# Mutating a minibinder against a putative phage repressor

The target was a putative phage repressor from Beijerinckiaceae, possibly a single domain of the full protein. Its binding site combined an aromatic, proline-rich patch, a highly charged loop and part of an N-terminal helix.

Target sequence: MDQPFHRLQIARQQAGFESATEAARAFGWNENTYRSHENGERGLRIAIAERYAKAFDVSAAWLLTGENEEDRQAPEKEPKYTVRLVGRIGAGAVIDSEFEQEPPGGFDEVQIPYPAPSGAVAFEIVGDSMWPRYDPGDIVICWKVAQTRTEADGWEAAVRLTDGRRYLKTIRRVSKDRFDLISHNASPIHNVQIEWACKVFGNIRAGEWMLLERKPSKPFRRLER

Starting minibinder, 63 residues: MSYKGYVAILEIDKKNKKVKVKIIKYDKNGKILKVREYTLPLFFKNPEEYKKLFKGYKVKIIE

In silico complex, binder last:
Amino acid sequence: MDQPFHRLQIARQQAGFESATEAARAFGWNENTYRSHENGERGLRIAIAERYAKAFDVSAAWLLTGENEEDRQAPEKEPKYTVRLVGRIGAGAVIDSEFEQEPPGGFDEVQIPYPAPSGAVAFEIVGDSMWPRYDPGDIVICWKVAQTRTEADGWEAAVRLTDGRRYLKTIRRVSKDRFDLISHNASPIHNVQIEWACKVFGNIRAGEWMLLERKPSKPFRRLER
Amino acid sequence: MSYKGYVAILEIDKKNKKVKVKIIKYDKNGKILKVREYTLPLFFKNPEEYKKLFKGYKVKIIE
Repeated sequence: MDQPFHRLQIARQQAGFESATEAARAFGWNENTYRSHENGERGLRIAIAERYAKAFDVSAAWLLTGENEEDRQAPEKEPKYTVRLVGRIGAGAVIDSEFEQEPPGGFDEVQIPYPAPSGAVAFEIVGDSMWPRYDPGDIVICWKVAQTRTEADGWEAAVRLTDGRRYLKTIRRVSKDRFDLISHNASPIHNVQIEWACKVFGNIRAGEWMLLERKPSKPFRRLER
Repeated sequence: MSYKGYVAILEIDKKNKKVKVKIIKYDKNGKILKVREYTLPLFFKNPEEYKKLFKGYKVKIIE
């Protein structure tokens, strides 16, 4: 059973204060009194709990009693989600074409800290040419192939041009079947035709995803080639 | 214990067409161990689709 002082600490941290002293100073509270409440030396009374709850944007009832229906089922283990890593992007161009031809043994999978929709794919950012939008080692998750030219307009997307070139750019429609491709650090690519565009769902910073180890239990031979 | 795991807080920003996501891990004593933040585009009109997408977390949606 957790205690009110544990929940007070949670509320402070969720509100963005790194220490009890920092929170007390920000709200003009007596630092010793607040620290005594947060370390459990002084019990929380209703009036004080209401004051802290308002400051930290939580329920006073939760501070005092601990439970509400919304929090009872919080999972102990973080869910694990994966997405296929299908290529790399450098200088705004896709530099790995593996995702159009599945390699032997399939694409690599990466563990990600949030779910991606079914059918999403990931590209790894290499180099610093896409700064400040993306850092080296980030991944970009793409999902939902645009169904119409209008749908793609205005989106950042992984795009393939009709001439086979592939990019990660923002799409701007300039005529019925022609587009400009816009990026943060480069001149636009003008008046191109797009074969397909897969819109950006999100990005994940380097260090927050990991390549999943694929260990065959046995050596295998490719019988289908 | 009231808290012992992960919570996902999703703030829907319809004006800017973004969903701000805050992931919080806490221990069995309710102490916050990690806070992560990221932003998603507002792909889904119905906020419940984001709740379904984040199945596996305790999800709180703020509009």

At the outset, binder Y38, L40, P41, F43, F44, L53 and F54 covered the patch around target Y114, P115, W143, W155 and F201. Binder Y6, R36 and Y57 met the loop at target E78, while binder Y3, I24 and I32 lay against the helix.

All structures and binding outcomes here came from computation, with no experimental measurement. Each trial mutated the template, meaning the best binder design up to that point.

## Trial 1: S2->N, Y6->R, Y57->H

The combination of S2->N, Y6->R and Y57->H ranked lower than the template. Binder S2 had only grazed target D2, but Y6 and Y57 had both rested against target E78, with Y57 also hydrogen bonding to it. Losing the tyrosines may have loosened the hold on the charged loop, although the variant could not be placed reliably.

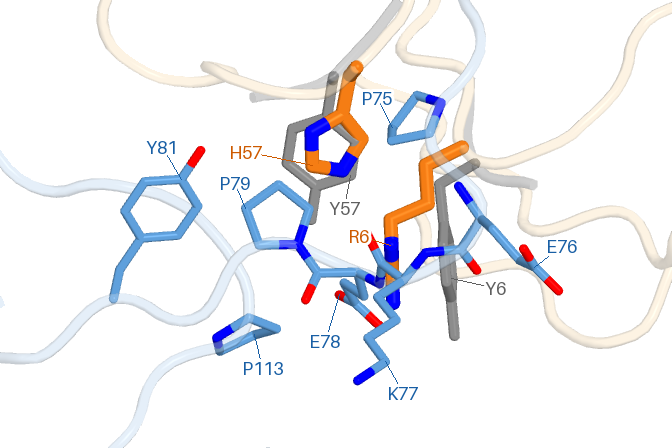
Y6->R and Y57->H are overlaid on the template pose near target P75, E78 and Y81, with old side chains gray, new ones orange and target residues blue. The close-ups each come from a single predicted structure, whose polar contacts are dashed; the discussion ignores those that don't recur across predictions.

## Trial 2: Y38->R, L40->Y, F54->Y

With Y38->R, L40->Y and F54->Y, the design came out far behind in the prediction. On the binder's third strand, Y38 and L40 had covered target Y114, with L40 also reaching target F201, while helix residue F54 met target P115. No dependable pose emerged. Adding charge and hydroxyls to this nonpolar cluster was a plausible cause, but no mutation could be singled out.

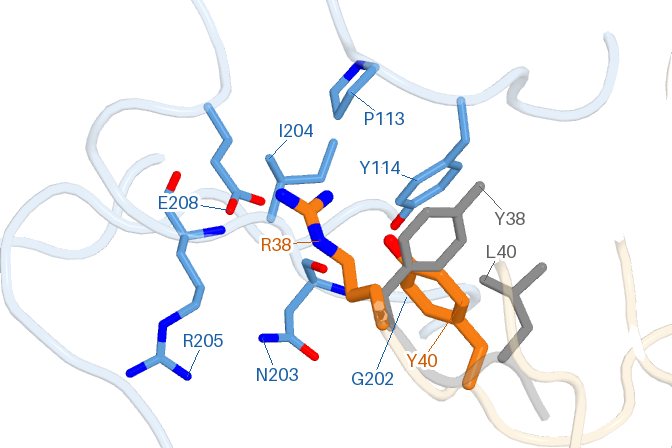
L40->Y and Y38->R are superimposed on the template pose beside target P113, Y114 and G202.

## Trial 3: Y6->I, L40->Y, K55->L

The predicted effect of Y6->I, L40->Y and K55->L was strongly negative. Binder Y6 had lain along target K77 and E78, and L40 against target Y114 and F201, whereas loop residue K55 had no stable partner. Two parts of the interface changed together, and the uncertain pose left their contributions unresolved.

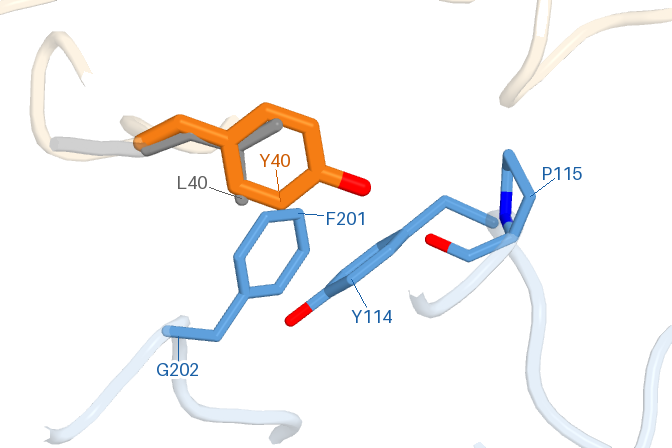
L40->Y is laid onto the template pose near target Y114, P115 and F201.

## Trial 4: F43->E

F43->E ranked about level with the template, which was retained. In a binder loop, the phenylalanine had touched target W143, W155, K199 and F201. Glutamate kept contact with target W143 and formed a salt bridge with target K199, and in the shifted pose binder K4 paired with target E76. These charge pairs may have offset the lost aromatic packing.

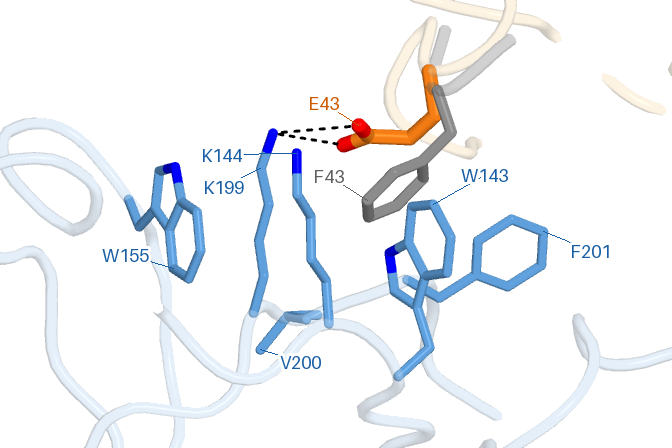
F43->E is shown among target W143, W155, K199 and F201.

## Trial 5: N29->R, I32->G, F44->P

Together, N29->R, I32->G and F44->P underperformed in silico. All three sat in binder loops, where N29 had brushed target H6, I32 had leaned on target Q13 and F44 on target W143. The new contacts were uncertain. Glycine and proline would reduce packing surface and alter backbone flexibility, either of which could have contributed.

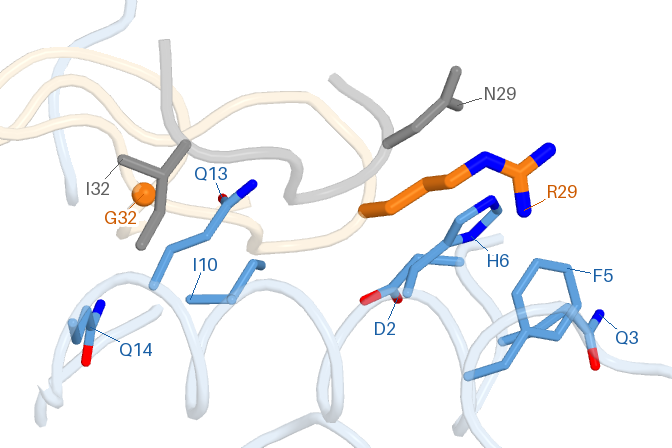
I32->G and N29->R are overlaid on the template pose near target H6, I10 and Q13.

## Trial 6: L40->Y

On its own, L40->Y had an essentially neutral predicted effect and was not kept. The pose shifted, but tyrosine preserved leucine's contacts with target Y114 and F201 and added a hydrogen bond to the backbone of target P115. The large losses in trials 2 and 3 therefore probably involved the accompanying mutations, alone or in combination with this one.

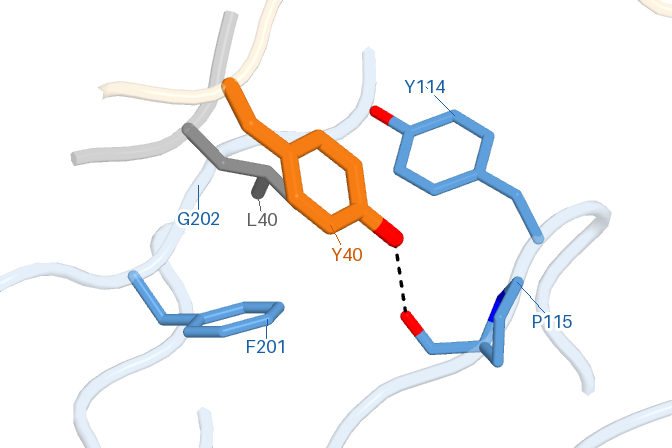
L40->Y appears beside target Y114, P115 and F201.

## Trial 7: Y26->E

The Y26->E variant was expected to be a weaker binder. Binder Y26, on the second strand, had no persistent target contact, and the variant gave no reliable pose, so contacts did not explain the result. Possibly the tyrosine supported the binder's own sheet better than glutamate could.

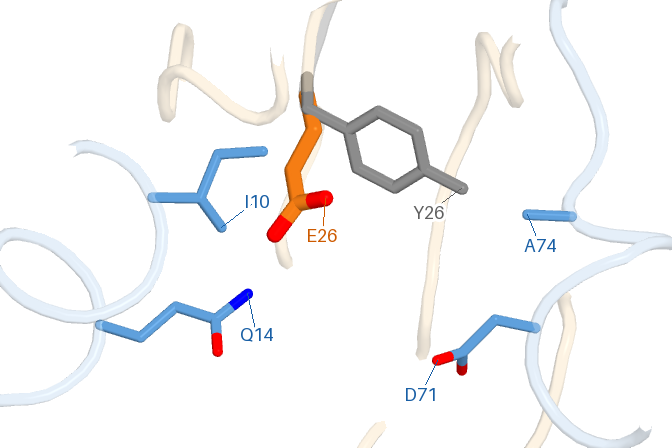
Y26->E is superimposed on the template pose with target I10, Q14, D71 and A74.

## Trial 8: Y6->N, L40->T, F44->Y

Combining Y6->N, L40->T and F44->Y gave a design that ranked far lower. The original side chains had contacted the target's charged loop, its Y114 and F201, and its W143, respectively. Every replacement was more polar, which may have weakened packing at several places at once, though the modelled complex was too uncertain to show it.

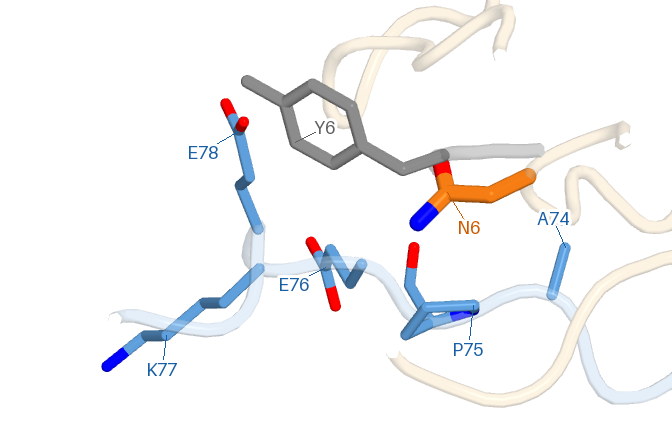
Y6->N is laid onto the template pose along target P75, K77 and E78.

## Trial 9: K60->R

K60->R came out roughly even in the prediction and was not adopted. The lysine, on the binder's fourth strand, had no steady partner, while arginine reached target E67 in a shifted pose. The swap preserved the charge, and the extra contact apparently added little.

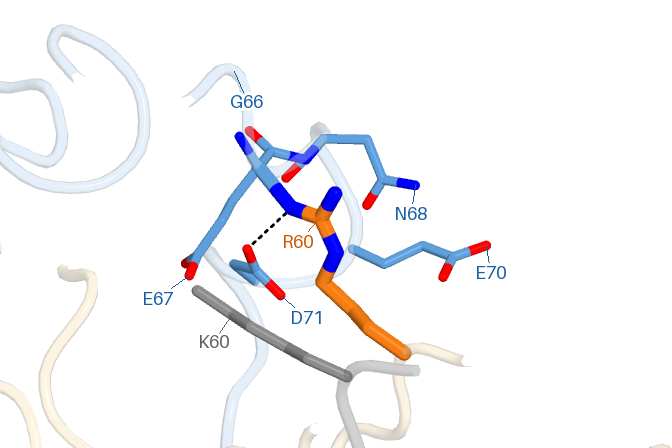
K60->R is shown near target E67, E70 and D71.

## Trial 10: Y6->K, I32->E, F43->D

Y6->K, I32->E and F43->D had a negative predicted effect as a group. Charges replaced binder side chains that had rested on the target's charged loop, its Q13 and its aromatic patch, respectively. Lost packing was a reasonable explanation, but the variant had no trustworthy pose and the three effects could not be separated.

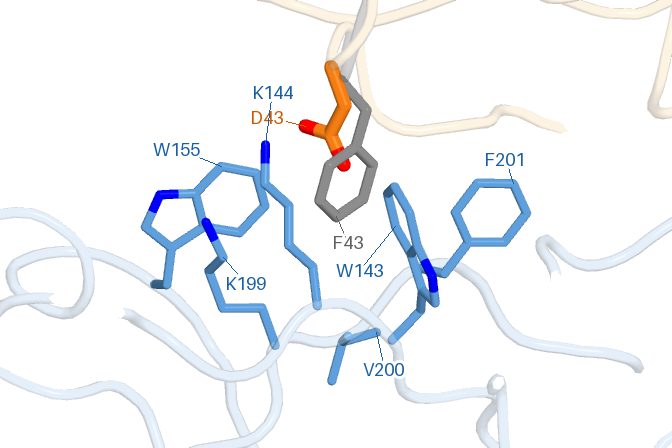
F43->D is overlaid on the template pose among target W143, W155, K199 and F201.

## Trial 11: Y6->K

Y6->K alone underperformed in silico. On the binder's first strand, Y6 had made a backbone-to-backbone hydrogen bond with target P75 while lying against target K77 and E78. Lysine could in principle keep that bond and attract nearby glutamates, yet no convincing pose formed. This suggested that the loop favored a broad ring over a flexible charged chain.

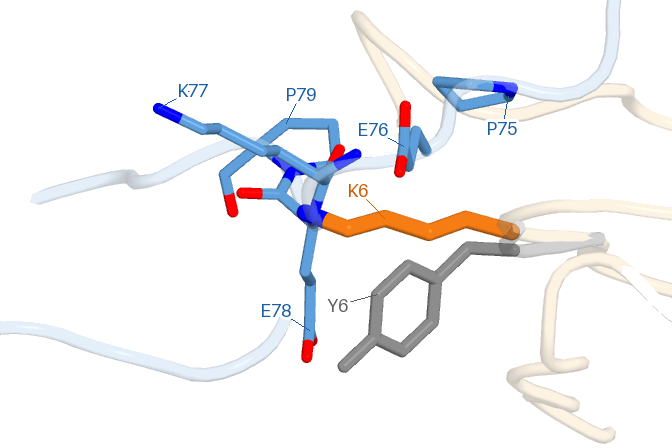
Y6->K is superimposed on the template pose beside target P75, E76, K77 and E78.

## Trial 12: L40->R

With L40->R, the design was expected to be a much weaker binder. The leucine had sat against target Y114 and F201, and the variant could not be positioned with confidence. Since the bulky tyrosine had been tolerated here, the cost of burying a charge seemed a likelier cause than size alone.

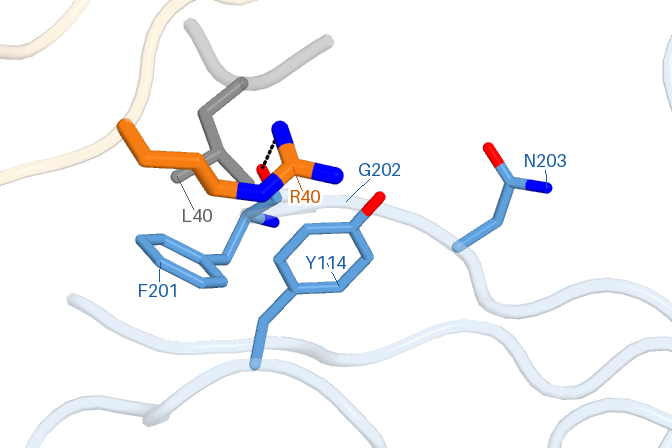
L40->R is laid onto the template pose next to target Y114 and F201.

## Trial 13: T39->I, K58->R, E63->Q

T39->I, K58->R and E63->Q came out far ahead in the prediction, and all three entered the template. The pose shifted, but binder R58 touched target A74 just as the lysine had, and binder positions 39 and 63 still lacked stable target contacts. The contacts thus left the gain unexplained. Isoleucine suits strands and glutamine removes a negative charge, but no mutation was tested separately.

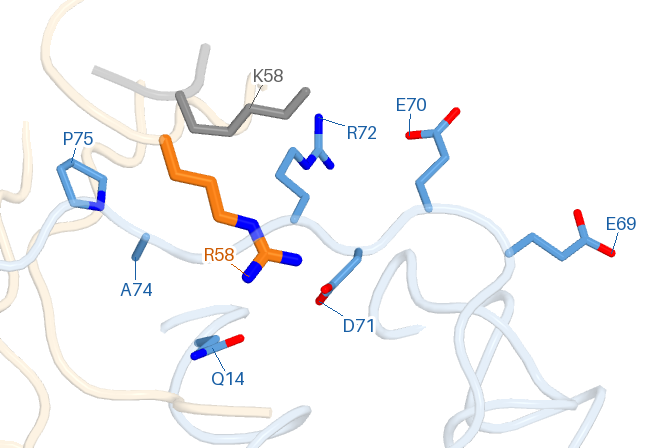
K58->R appears with target D71, R72 and A74.

## Trial 14: I23->V, P41->I, F44->I

I23->V, P41->I and F44->I ranked about the same as the new template and were not carried forward. Binder P41 had contacted target W155 and F201. Isoleucine instead met target K199 and F201 and made a backbone hydrogen bond with the latter, plausibly through the amide hydrogen that proline lacks. Meanwhile, binder position 44 lost target W143, position 23 lost its faint contacts, and F43 lost target W155 and K199. Gains and losses may have cancelled.

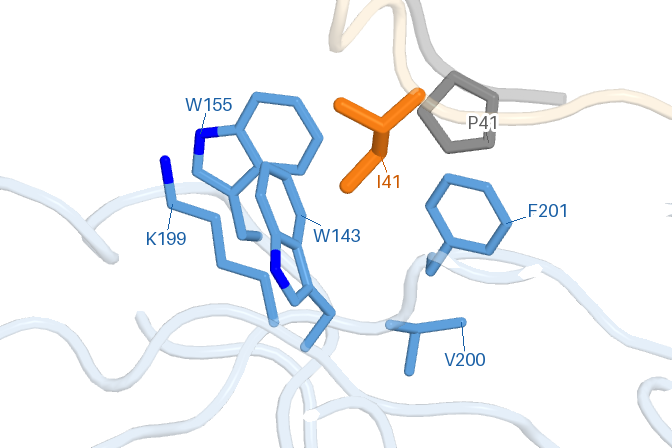
P41->I is shown against target W155, K199 and F201.

## Trial 15: L40->A

L40->A made little predicted difference, so leucine stayed. Alanine kept contact with target Y114 but no longer reached target F201, and binder Y38 picked up target P115 as the pose adjusted. This fitted the inference that binder position 40 was more sensitive to charge than to size.

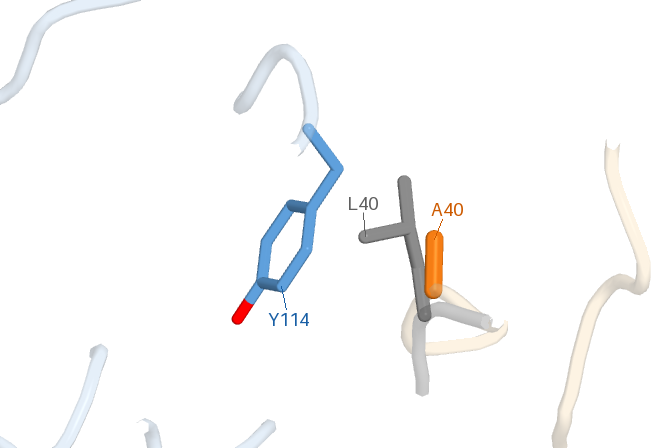
L40->A is drawn beside target Y114, with the old binder laid onto the new pose.

## Trial 16: R36->N, E37->Y, F43->L

R36->N, E37->Y and F43->L performed on a par with the template in silico and were not retained. Binder position 36 lost its salt bridge to target E78 and its hydrogen bond to the backbone of target P113, while position 37 stayed out of steady contact. Binder L43 held only target W143 and F201. New contacts from binder Y6 to target P79 and binder K55 to target Y81 may have compensated.

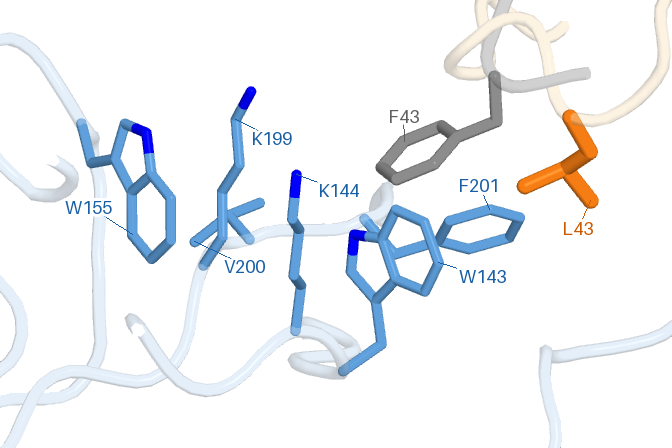
F43->L appears among target W143, W155 and F201.

## Trial 17: P47->S

P47->S outperformed the template in silico and was kept. Neither residue at this binder helix position made steady contact with the target. However, the pose shifted so that binder Y3 met target Q14 and binder R58 formed a salt bridge with target D71. The benefit was probably indirect, perhaps from relaxing proline's constraint on the backbone.

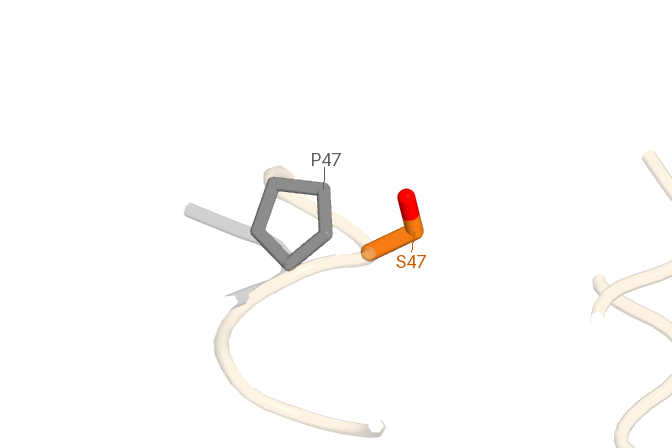
P47->S is shown with no target residue close enough to draw.

## The final design and what the predictions favor

The best design carried T39->I, P47->S, K58->R and E63->Q. It ranked far higher than the start, with a confidently predicted interface.

Final sequence: MSYKGYVAILEIDKKNKKVKVKIIKYDKNGKILKVREYILPLFFKNSEEYKKLFKGYRVKIIQ

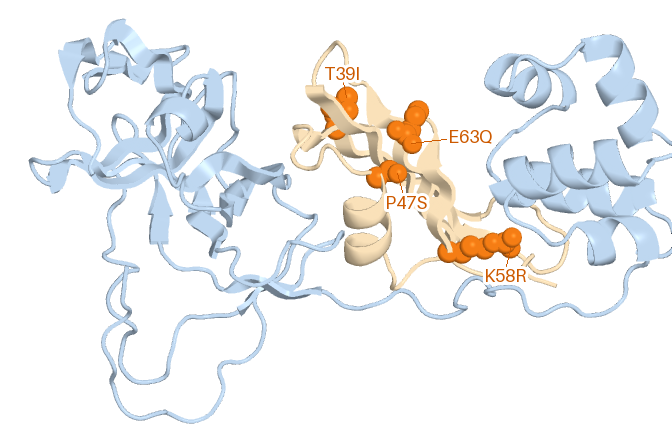
The final complex is shown with the target pale blue, the binder pale orange and side chains that differ from the start as orange spheres.

The predictions favored a largely nonpolar face, made of binder Y38, L40, P41, F43, F44, L53 and F54, over target Y114, P115, W143, W155 and F201. Binder position 40 accepted leucine, tyrosine or alanine, but arginine was strongly disfavored. Binder position 43 tolerated even glutamate, probably because target K199 offered a partner.

Along the charged loop, the preferred design kept binder Y6 and Y57 against target E78, with direct support for the tyrosine only at position 6. Binder R36 and R58 paired with target E78 and D71, although the R36 bridge appeared replaceable. Binder Y26 was also favored over glutamate, and in the final model it hydrogen bonded to the backbones of target Q13 and Q14.

The changes to avoid, by these predictions, were a positive charge at binder position 6 or 40, a negative charge at 26, and polar replacements of several packing residues at once. The predicted gains came from leaving the aromatic and nonpolar contacts in place while changing residues at the rim of the interface or away from it.